A VHH at the helical face of TusB: what each side chain does

The target is the sulfurtransferase complex subunit TusB from Oceanospirillaceae, a small protein whose family takes part in the sulfur relay that modifies tRNA. The site considered here poses a mixed chemical problem. Much of it is greasy: A16, F19, L23, M24, W41, A49 and L50 on helices, with P13, V46 and I53 on loops. Polar and charged groups are set among them, namely S20, E48 and S52 on helices and K44 on a loop. A binder therefore has to cover hydrophobic surface without stranding polar groups or crowding the places where the target leaves little room. The binder is a nanobody (VHH), and both chains are numbered sequentially from their first residue.

Target, TusB: MSNETLHILSKGPGSADLFSKCLMTLNENDHLLLIEDGVYWATKGVAEALDSIPCSVSLLKADLEARGVSNTLGNVVDDNEFVNLTANYKRSISWF
Starting binder, VHH: EVQLVESGGGLVQAGGSLRLSCVASGIDIDDGLLAWYRQPPGNERDWVATIVGEYISYADSVKGRFTVSRDNAKNTLYLQMNSLEPEDTATYYCWDYDNDIWGQGTLVTVSS

This is the structural model for those sequences.
Amino acid sequence: MSNETLHILSKGPGSADLFSKCLMTLNENDHLLLIEDGVYWATKGVAEALDSIPCSVSLLKADLEARGVSNTLGNVVDDNEFVNLTANYKRSISWF
Amino acid sequence: EVQLVESGGGLVQAGGSLRLSCVASGIDIDDGLLAWYRQPPGNERDWVATIVGEYISYADSVKGRFTVSRDNAKNTLYLQMNSLEPEDTATYYCWDYDNDIWGQGTLVTVSS
Repeated sequence: MSNETLHILSKGPGSADLFSKCLMTLNENDHLLLIEDGVYWATKGVAEALDSIPCSVSLLKADLEARGVSNTLGNVVDDNEFVNLTANYKRSISWF
Repeated sequence: EVQLVESGGGLVQAGGSLRLSCVASGIDIDDGLLAWYRQPPGNERDWVATIVGEYISYADSVKGRFTVSRDNAKNTLYLQMNSLEPEDTATYYCWDYDNDIWGQGTLVTVSS
């Protein structure tokens, strides 16, 4: 039943160390939420790197729209759904 | 100016091995996201592998056979390809996310 950790990543693919630490921490009971520049992970040619992560991925709609990113990865969530994600997980970790 | 130059391609028999190199200039590759792609003849460019920091991800079709590594002193990305199959025949490209730059490609032909 229990959703463990919501990982909120706000840095794009150019932040290699932060990204590596985040991905190595993920497990199958977690959720990865991409916000701000983190939505650049949905960019064609980059999104494939996330194919092997063990959990679901979501992207904040407002940040995708602000950056003109076409989503080819995961679920697009609005602000209300973002709030629901934070409420449905035992803890959140922000990666910035 | 930023450049990526692939090399190491050639003709190899099935079951053989090749190591491809991607030499970068104009950037340091130690902190970026870099990837290998391949384009089989007459087909679209397919993702092969990505390296970012210590994280490495592979396409299912190459997992266990291909290995990506980075030599920061030589500013070079490598693709070690083992147990090659005819379906691995393609032009292989390296790609740098930060600058959106591709190399010219190196052709790998695997004969049966």

No binder described here has been made or assayed; the structures are computed, and so is every effect on binding. The starting design is the first template, and the model does not place it on the target with any confidence.

The first variant carries two CDR2 mutations, Y55F and S57Q. Together they are predicted to be damaging, and the template is unchanged. Y55F removes a hydroxyl and leaves the aromatic ring, while S57Q replaces a small polar side chain with a longer one. Neither the template nor the variant is placed reliably, so there are no contacts to explain the result, and the two mutations cannot be told apart.

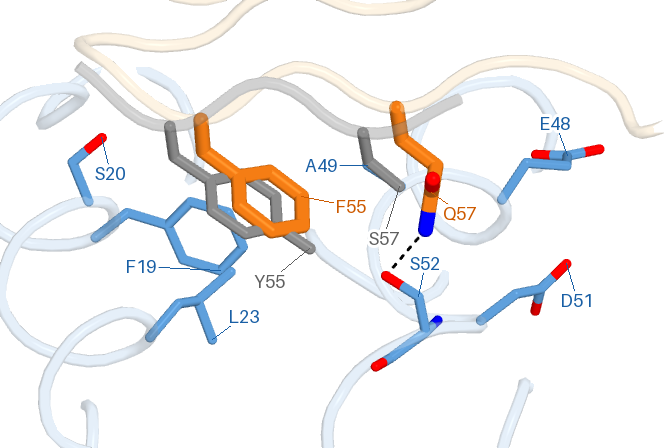
Close-up of Y55F and S57Q, with the old side chains in gray, the new ones in orange and the target's F19, S20, L23, E48, A49, D51 and S52 in blue. In every panel, a dashed line is a polar contact in that particular model; some don't hold up in repeat predictions, and the text doesn't count them.

The next variant joins D31W in CDR1 to S57V in CDR2. It is predicted to bind worse than the template, which stays as it is. D31W exchanges a negative charge for a large aromatic ring, and S57V exchanges a hydroxyl for a hydrophobic branch. Again neither binder has a dependable pose, so the cause stays open.

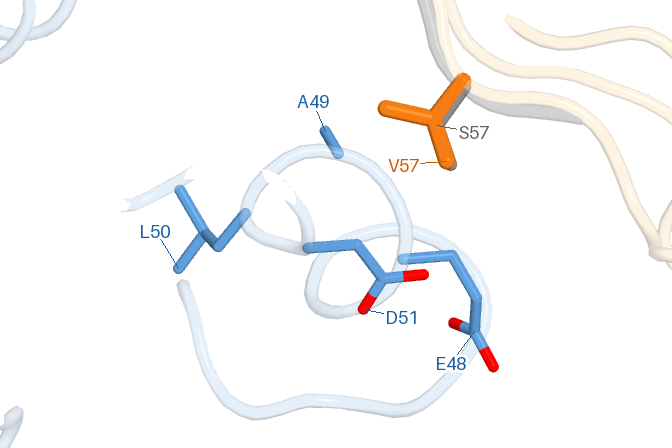
Close-up of S57V, with the old binder laid onto the new pose and the target's E48, A49, L50 and D51 drawn.

V52A and G53L, neighbors in CDR2, are then tried together. The variant is inferior to the template by the score and is not carried forward. One mutation trims a hydrophobic side chain and the other adds one where there was none. Without a trustworthy pose on either side of the comparison, the structure cannot say which change matters.

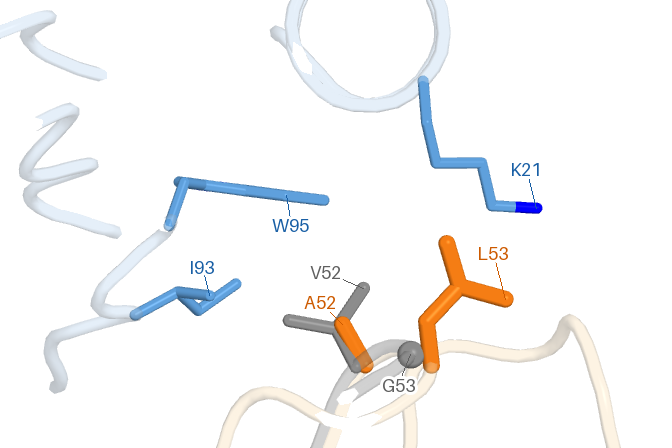
Close-up of V52A and G53L, with the old binder laid onto the new pose and the target's K21, I93 and W95 drawn.

Attention moves to CDR3 with Y97W and D98N. This pair is predicted to be advantageous and becomes the new template. The binder now has a usable pose, in which W97 packs against the target's P13, Y40, W41 and V46 and hydrogen-bonds to T43, while N98 only grazes P13. A broad aromatic side chain plausibly helps to cover this greasy patch, though the old pose offers no contacts to compare and the pair is not separated.

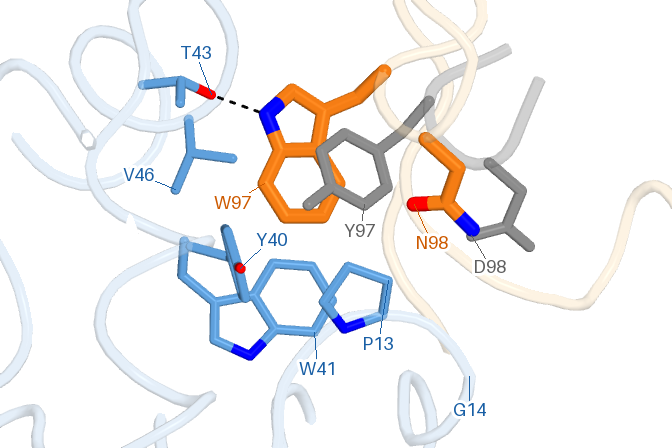
Close-up of Y97W and D98N with the target's P13, G14, Y40, W41, T43 and V46 drawn.

On that template, V52I and Y55W are introduced in CDR2. The modelled interface improves, and both mutations are kept. Residue 52 rests on the target's A16 and F19 before and after. Y55 packs on S20, L23 and M24 and hydrogen-bonds to S52 and to the backbone of A49; W55 gives up those hydrogen bonds but keeps the packing and extends it to A49, L50 and I53. The wider hydrophobic coverage may outweigh the lost polar contacts, although V52I could also contribute.

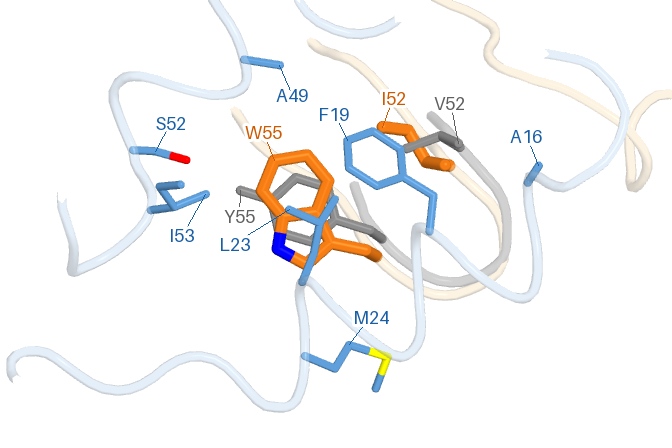
Close-up of Y55W and V52I with the target's A16, F19, L23, M24, A49, S52 and I53 drawn.

D30E in CDR1 and I52A in CDR2 form the next variant. It is predicted to be severely damaging, and the template holds. In the template D30 has no lasting contact with the target, whereas I52 packs on A16 and F19. In the variant the confident placement is lost altogether. Cutting isoleucine down to alanine removes hydrophobic surface that faces those two residues, which is a likely contributor, but D30E was not tested separately.

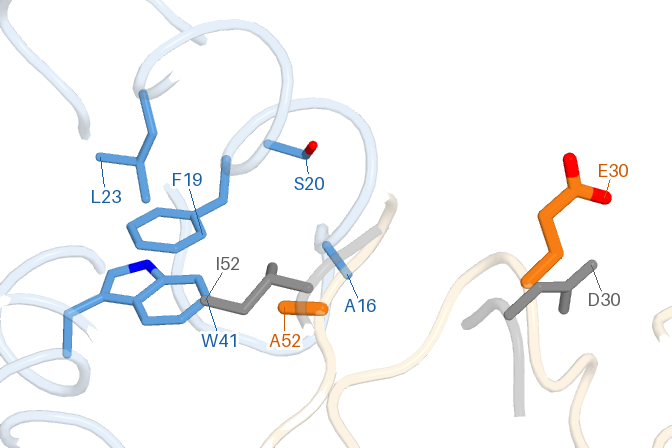
Close-up of I52A and D30E with the target's A16, F19, S20, L23 and W41 drawn.

D31G in CDR1 is next paired with T50F in CDR2. The pair is predicted to diminish binding, so the template does not change. Residue 31 merely brushes A16 in both versions. T50 packs on A49, and F50 reaches G45 and V46 as well, yet other binder residues lose ground: L33 leaves V46, W95 leaves G45 and W97 leaves W41, while I52 gains W41. The bulk of phenylalanine may disturb its neighbors more than its own contacts repay.

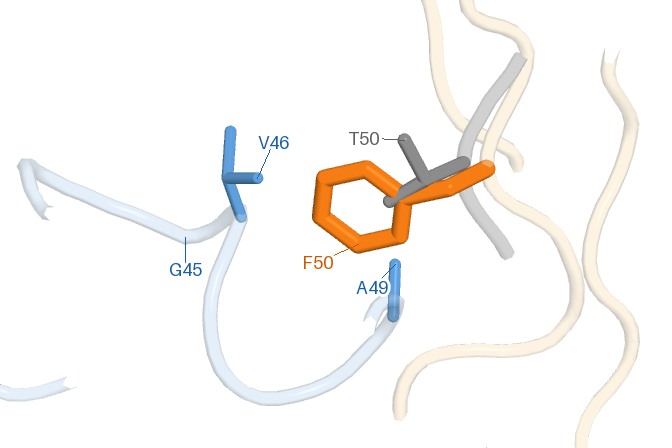
Close-up of T50F with the target's G45, V46 and A49 drawn.

E54W in CDR2 and W95Y in CDR3 are then combined. By the score this variant is inferior, and it is set aside. E54 packs on the target's M24; W54 instead has a hydrogen bond from its own backbone to S20, so the new ring itself adds no recorded packing. W95 packs on G45, and Y95 has no stable contact. Elsewhere W55 loses I53, and W97 trades P13 and W41 for G45, while I52 picks up W41. The loss of packing fits the poorer prediction, but it cannot be assigned to one mutation.

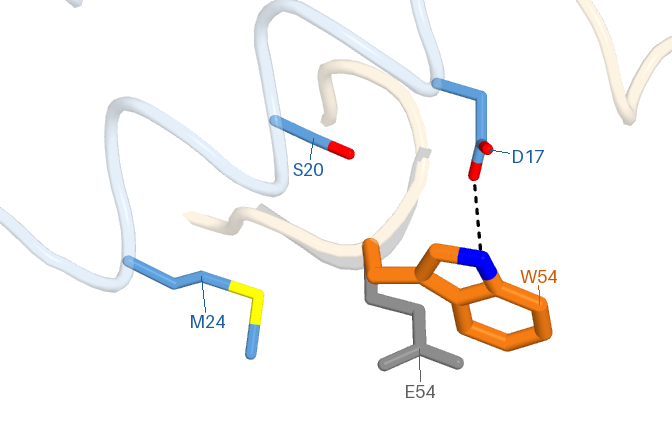
Close-up of E54W with the target's D17, S20 and M24 drawn.

Two conservative CDR1 mutations follow, D31E and L33V. They are predicted to be tolerated, with no real difference from the template, which is retained. Residue 31 keeps its negative charge and its slight touch on A16. At position 33, leucine packs on the target's V46 and valine on W41. One hydrophobic contact replaces another, which is consistent with a neutral outcome.

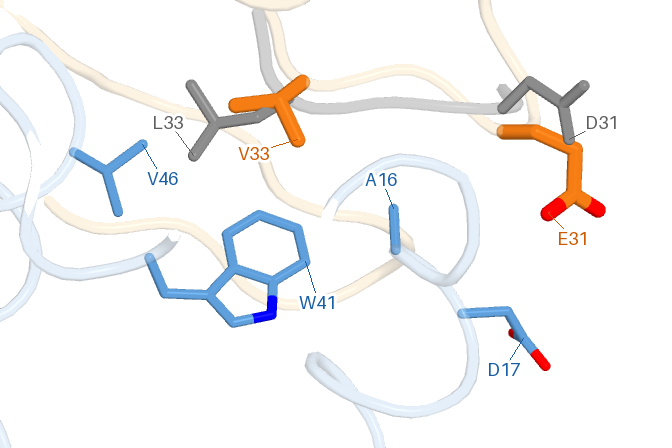
Close-up of L33V and D31E with the target's A16, D17, W41 and V46 drawn.

G53A in CDR2 is tested alone. It too is predicted to be about neutral, and the template is kept. G53 lightly touches the target's S20, while A53 packs on A16 and D17. The added methyl group evidently fits in the model, but the extra contact brings no predicted gain.

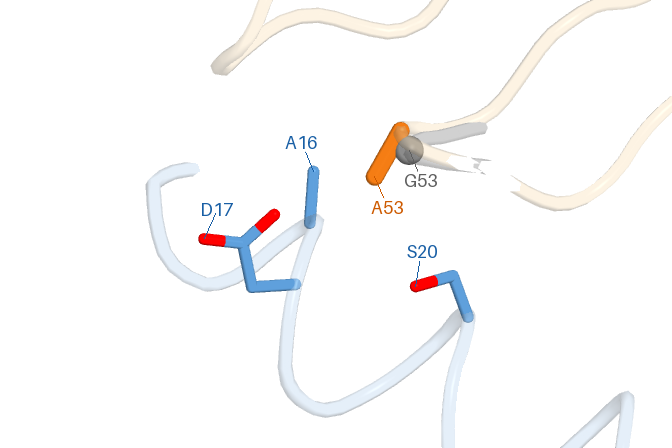
Close-up of G53A with the target's A16, D17 and S20 drawn.

G32E in CDR1 now accompanies E54W in CDR2. The variant is predicted to bind worse, leaving the template in place. Residue 32 just touches A16 whether it is glycine or glutamate. W54 preserves the packing on M24 and adds a hydrogen bond from its backbone to S20, so the contacts look no poorer and do not account for the decline. G32E also brings a new negative charge, whose effect is not isolated.

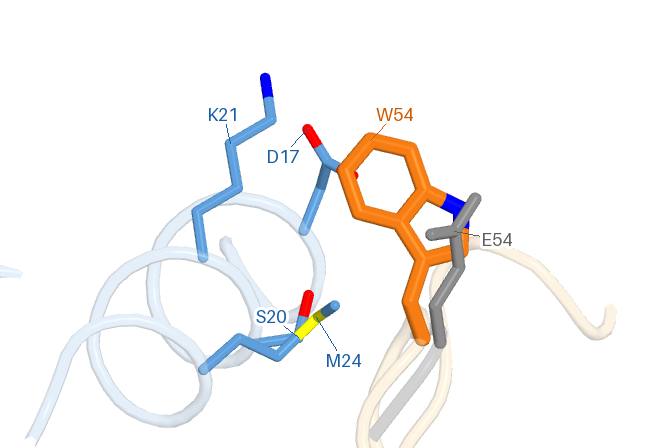
Close-up of E54W with the target's D17, S20, K21 and M24 drawn.

S57R, in CDR2, is a single mutation. It is predicted to be damaging and is not adopted. The serine side chain hydrogen-bonds to S52 and to the backbone of A49, and also packs on A49. Arginine packs on both residues and retains the bond to S52, but the one to the A49 backbone is gone. A small hydroxyl probably suits this spot better than a long, charged side chain.

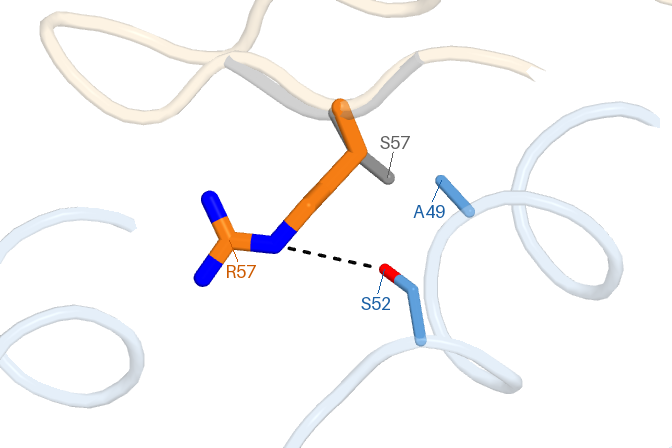
Close-up of S57R with the target's A49 and S52 drawn.

W97L returns to CDR3, again as a single mutation. It is predicted to boost binding by a large margin, and L97 enters the template. The contact list alone would not suggest this: W97 packs on P13, Y40, W41 and V46 and hydrogen-bonds to T43, whereas L97 packs only on G45. A smaller, non-aromatic side chain may sit more comfortably here, but the listed contacts do not explain the size of the gain.

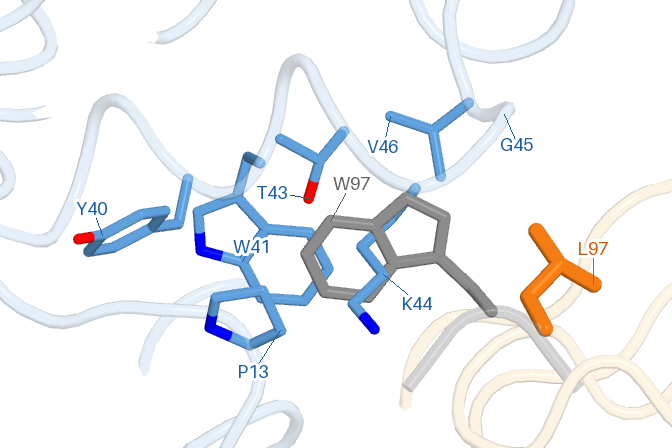
Close-up of W97L with the target's P13, Y40, W41, T43, K44, G45 and V46 drawn.

Y58H is made in CDR2. The modelled interface deteriorates by the score, and the template remains. Neither side chain has a stable contact with the target. Other binder residues even gain some: Y37 packs on K44, and T50 packs on G45 and hydrogen-bonds to its backbone. The contacts therefore give no reason for the poorer prediction.

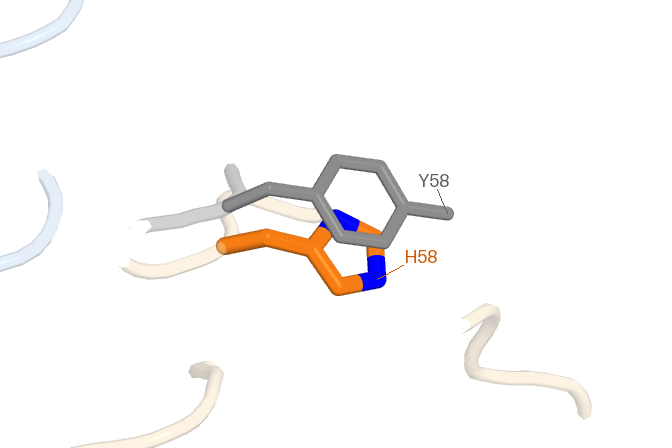
Close-up of Y58H, with no target residue close enough to be drawn.

S57L revisits the CDR2 serine. This mutation is predicted to be strongly damaging, and serine stays. The template's S57 has its two hydrogen bonds, to S52 and the A49 backbone, along with packing on A49; with leucine the confident pose disappears. A leucine side chain cannot form hydrogen bonds, so the likely cost is the loss of both polar contacts at a place where they matter.

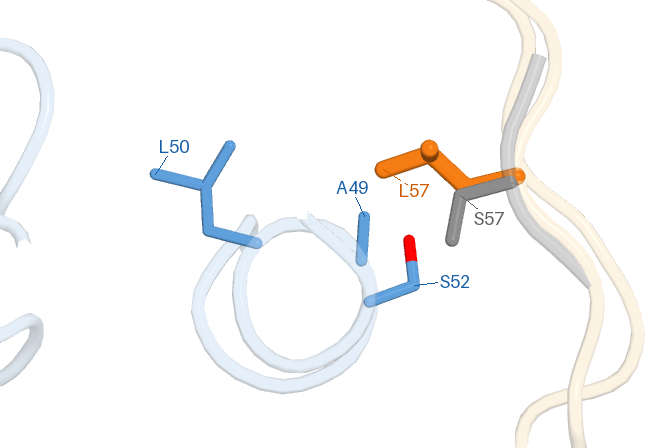
Close-up of S57L, with the variant laid onto the earlier design's pose and the target's A49, L50 and S52 drawn.

N98E is a single change in CDR3. It is predicted to be damaging, and N98 is retained. Asparagine makes only light contact with the target's P13 and K44, and glutamate makes equally light contact with P13 and G14. A negative charge might have been expected to suit the positively charged K44, but the model shows no such contact, and these faint touches do not settle why the variant is worse.

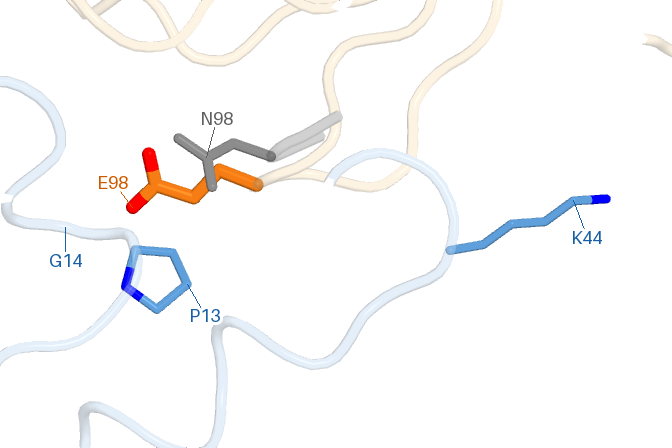
Close-up of N98E with the target's P13, G14 and K44 drawn.

L97F puts an aromatic ring back at the CDR3 position. It is predicted to bind worse than the template, so L97 remains. The leucine packs on G45, while F97 packs on P13, W41 and V46. As with tryptophan here, more listed contacts come with a poorer prediction, which suggests that aromatic bulk carries a cost the contacts do not show.

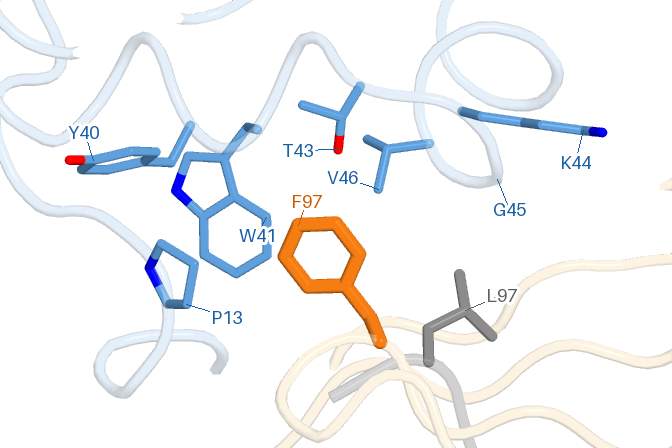
Close-up of L97F with the target's P13, Y40, W41, T43, K44, G45 and V46 drawn.

D31E in CDR1 is combined with L97W in CDR3. The variant is far inferior by the score, and the template stands. E31 touches A16 as faintly as D31 does. W97 regains packing on P13, Y40, W41 and V46 and gives up G45. The large predicted loss mirrors the large gain from W97L, which points toward the tryptophan, though D31E is not excluded as a contributor.

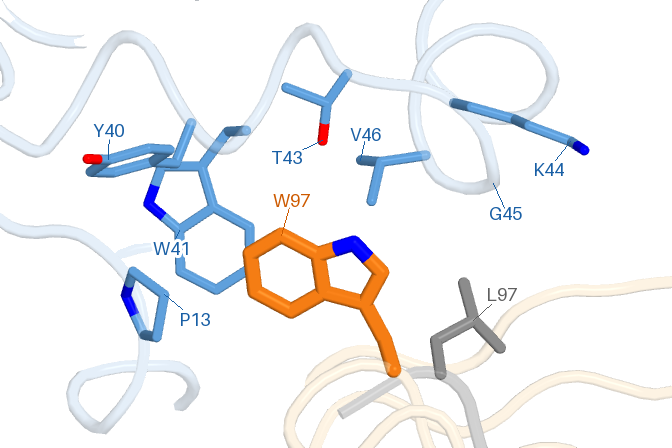
Close-up of L97W with the target's P13, Y40, W41, T43, K44, G45 and V46 drawn.

The best design overall is the one created by W97L. Relative to the starting binder it carries V52I, Y55W, Y97L and D98N, and it is predicted to bind far better. Its modelled interface is held with moderate confidence.

Best binder, VHH: EVQLVESGGGLVQAGGSLRLSCVASGIDIDDGLLAWYRQPPGNERDWVATIIGEWISYADSVKGRFTVSRDNAKNTLYLQMNSLEPEDTATYYCWDLNNDIWGQGTLVTVSS

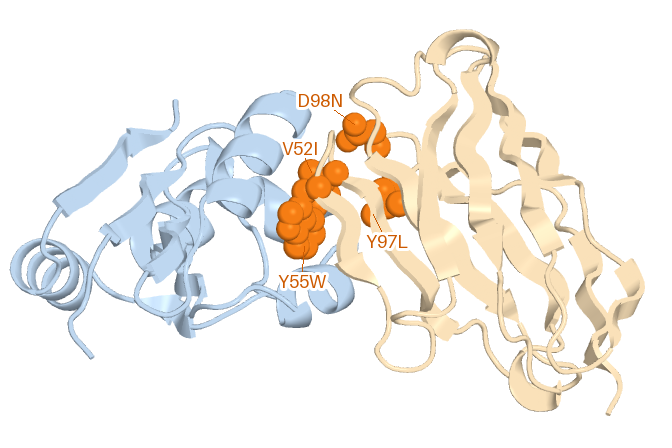
The whole final complex, with the target in pale blue, the binder in pale orange and the side chains that differ from the start as orange spheres.

What this target wants, according to the predictions, is a hydrophobic CDR2 with one well-placed small polar residue. Position 55 carries the widest contact: W55 covers the target's S20, L23, M24, A49, L50 and I53, and a large aromatic side chain is favored there, although its benefit was seen only together with V52I. Position 52 calls for a branched hydrophobic residue against A16 and F19. Both variants with alanine there are predicted to be worse, each with a second mutation present.

Position 57 gives the clearest polar lesson. Serine bonds to S52 and the backbone of A49, and arginine and leucine are each predicted to be damaging as single mutations; glutamine and valine also appear only in inferior pairs. Keep the serine.

At position 97 the predictions favor leucine, near G45. Phenylalanine is worse as a single mutation, and tryptophan is much worse whether it is being replaced or reintroduced, even though both rings touch more of the target. Counting contacts is a poor guide at this position. Next to it, asparagine at 98 is preferred to glutamate.

Around this core, L33 packs on W41, K44 and V46, and a modest hydrophobic residue seems sufficient, since valine is tolerated alongside D31E. The framework's W47 packs on E48 and A49 and was never varied. T50 packs on A49, and the one attempt to enlarge it, made with D31G, is predicted to be worse. E54 packs on M24, and tryptophan there appears only in two inferior pairs, so it has little to recommend it. Position 53 accepts alanine without gain, while leucine there was tried only in a losing pair. Y58 is best left alone, though its role is not visible in the contacts. In short, the predictions favor filling the groove around F19, L23 and M24 with hydrophobic side chains, keeping the small hydroxyl beside A49 and S52, and avoiding aromatic bulk at position 97.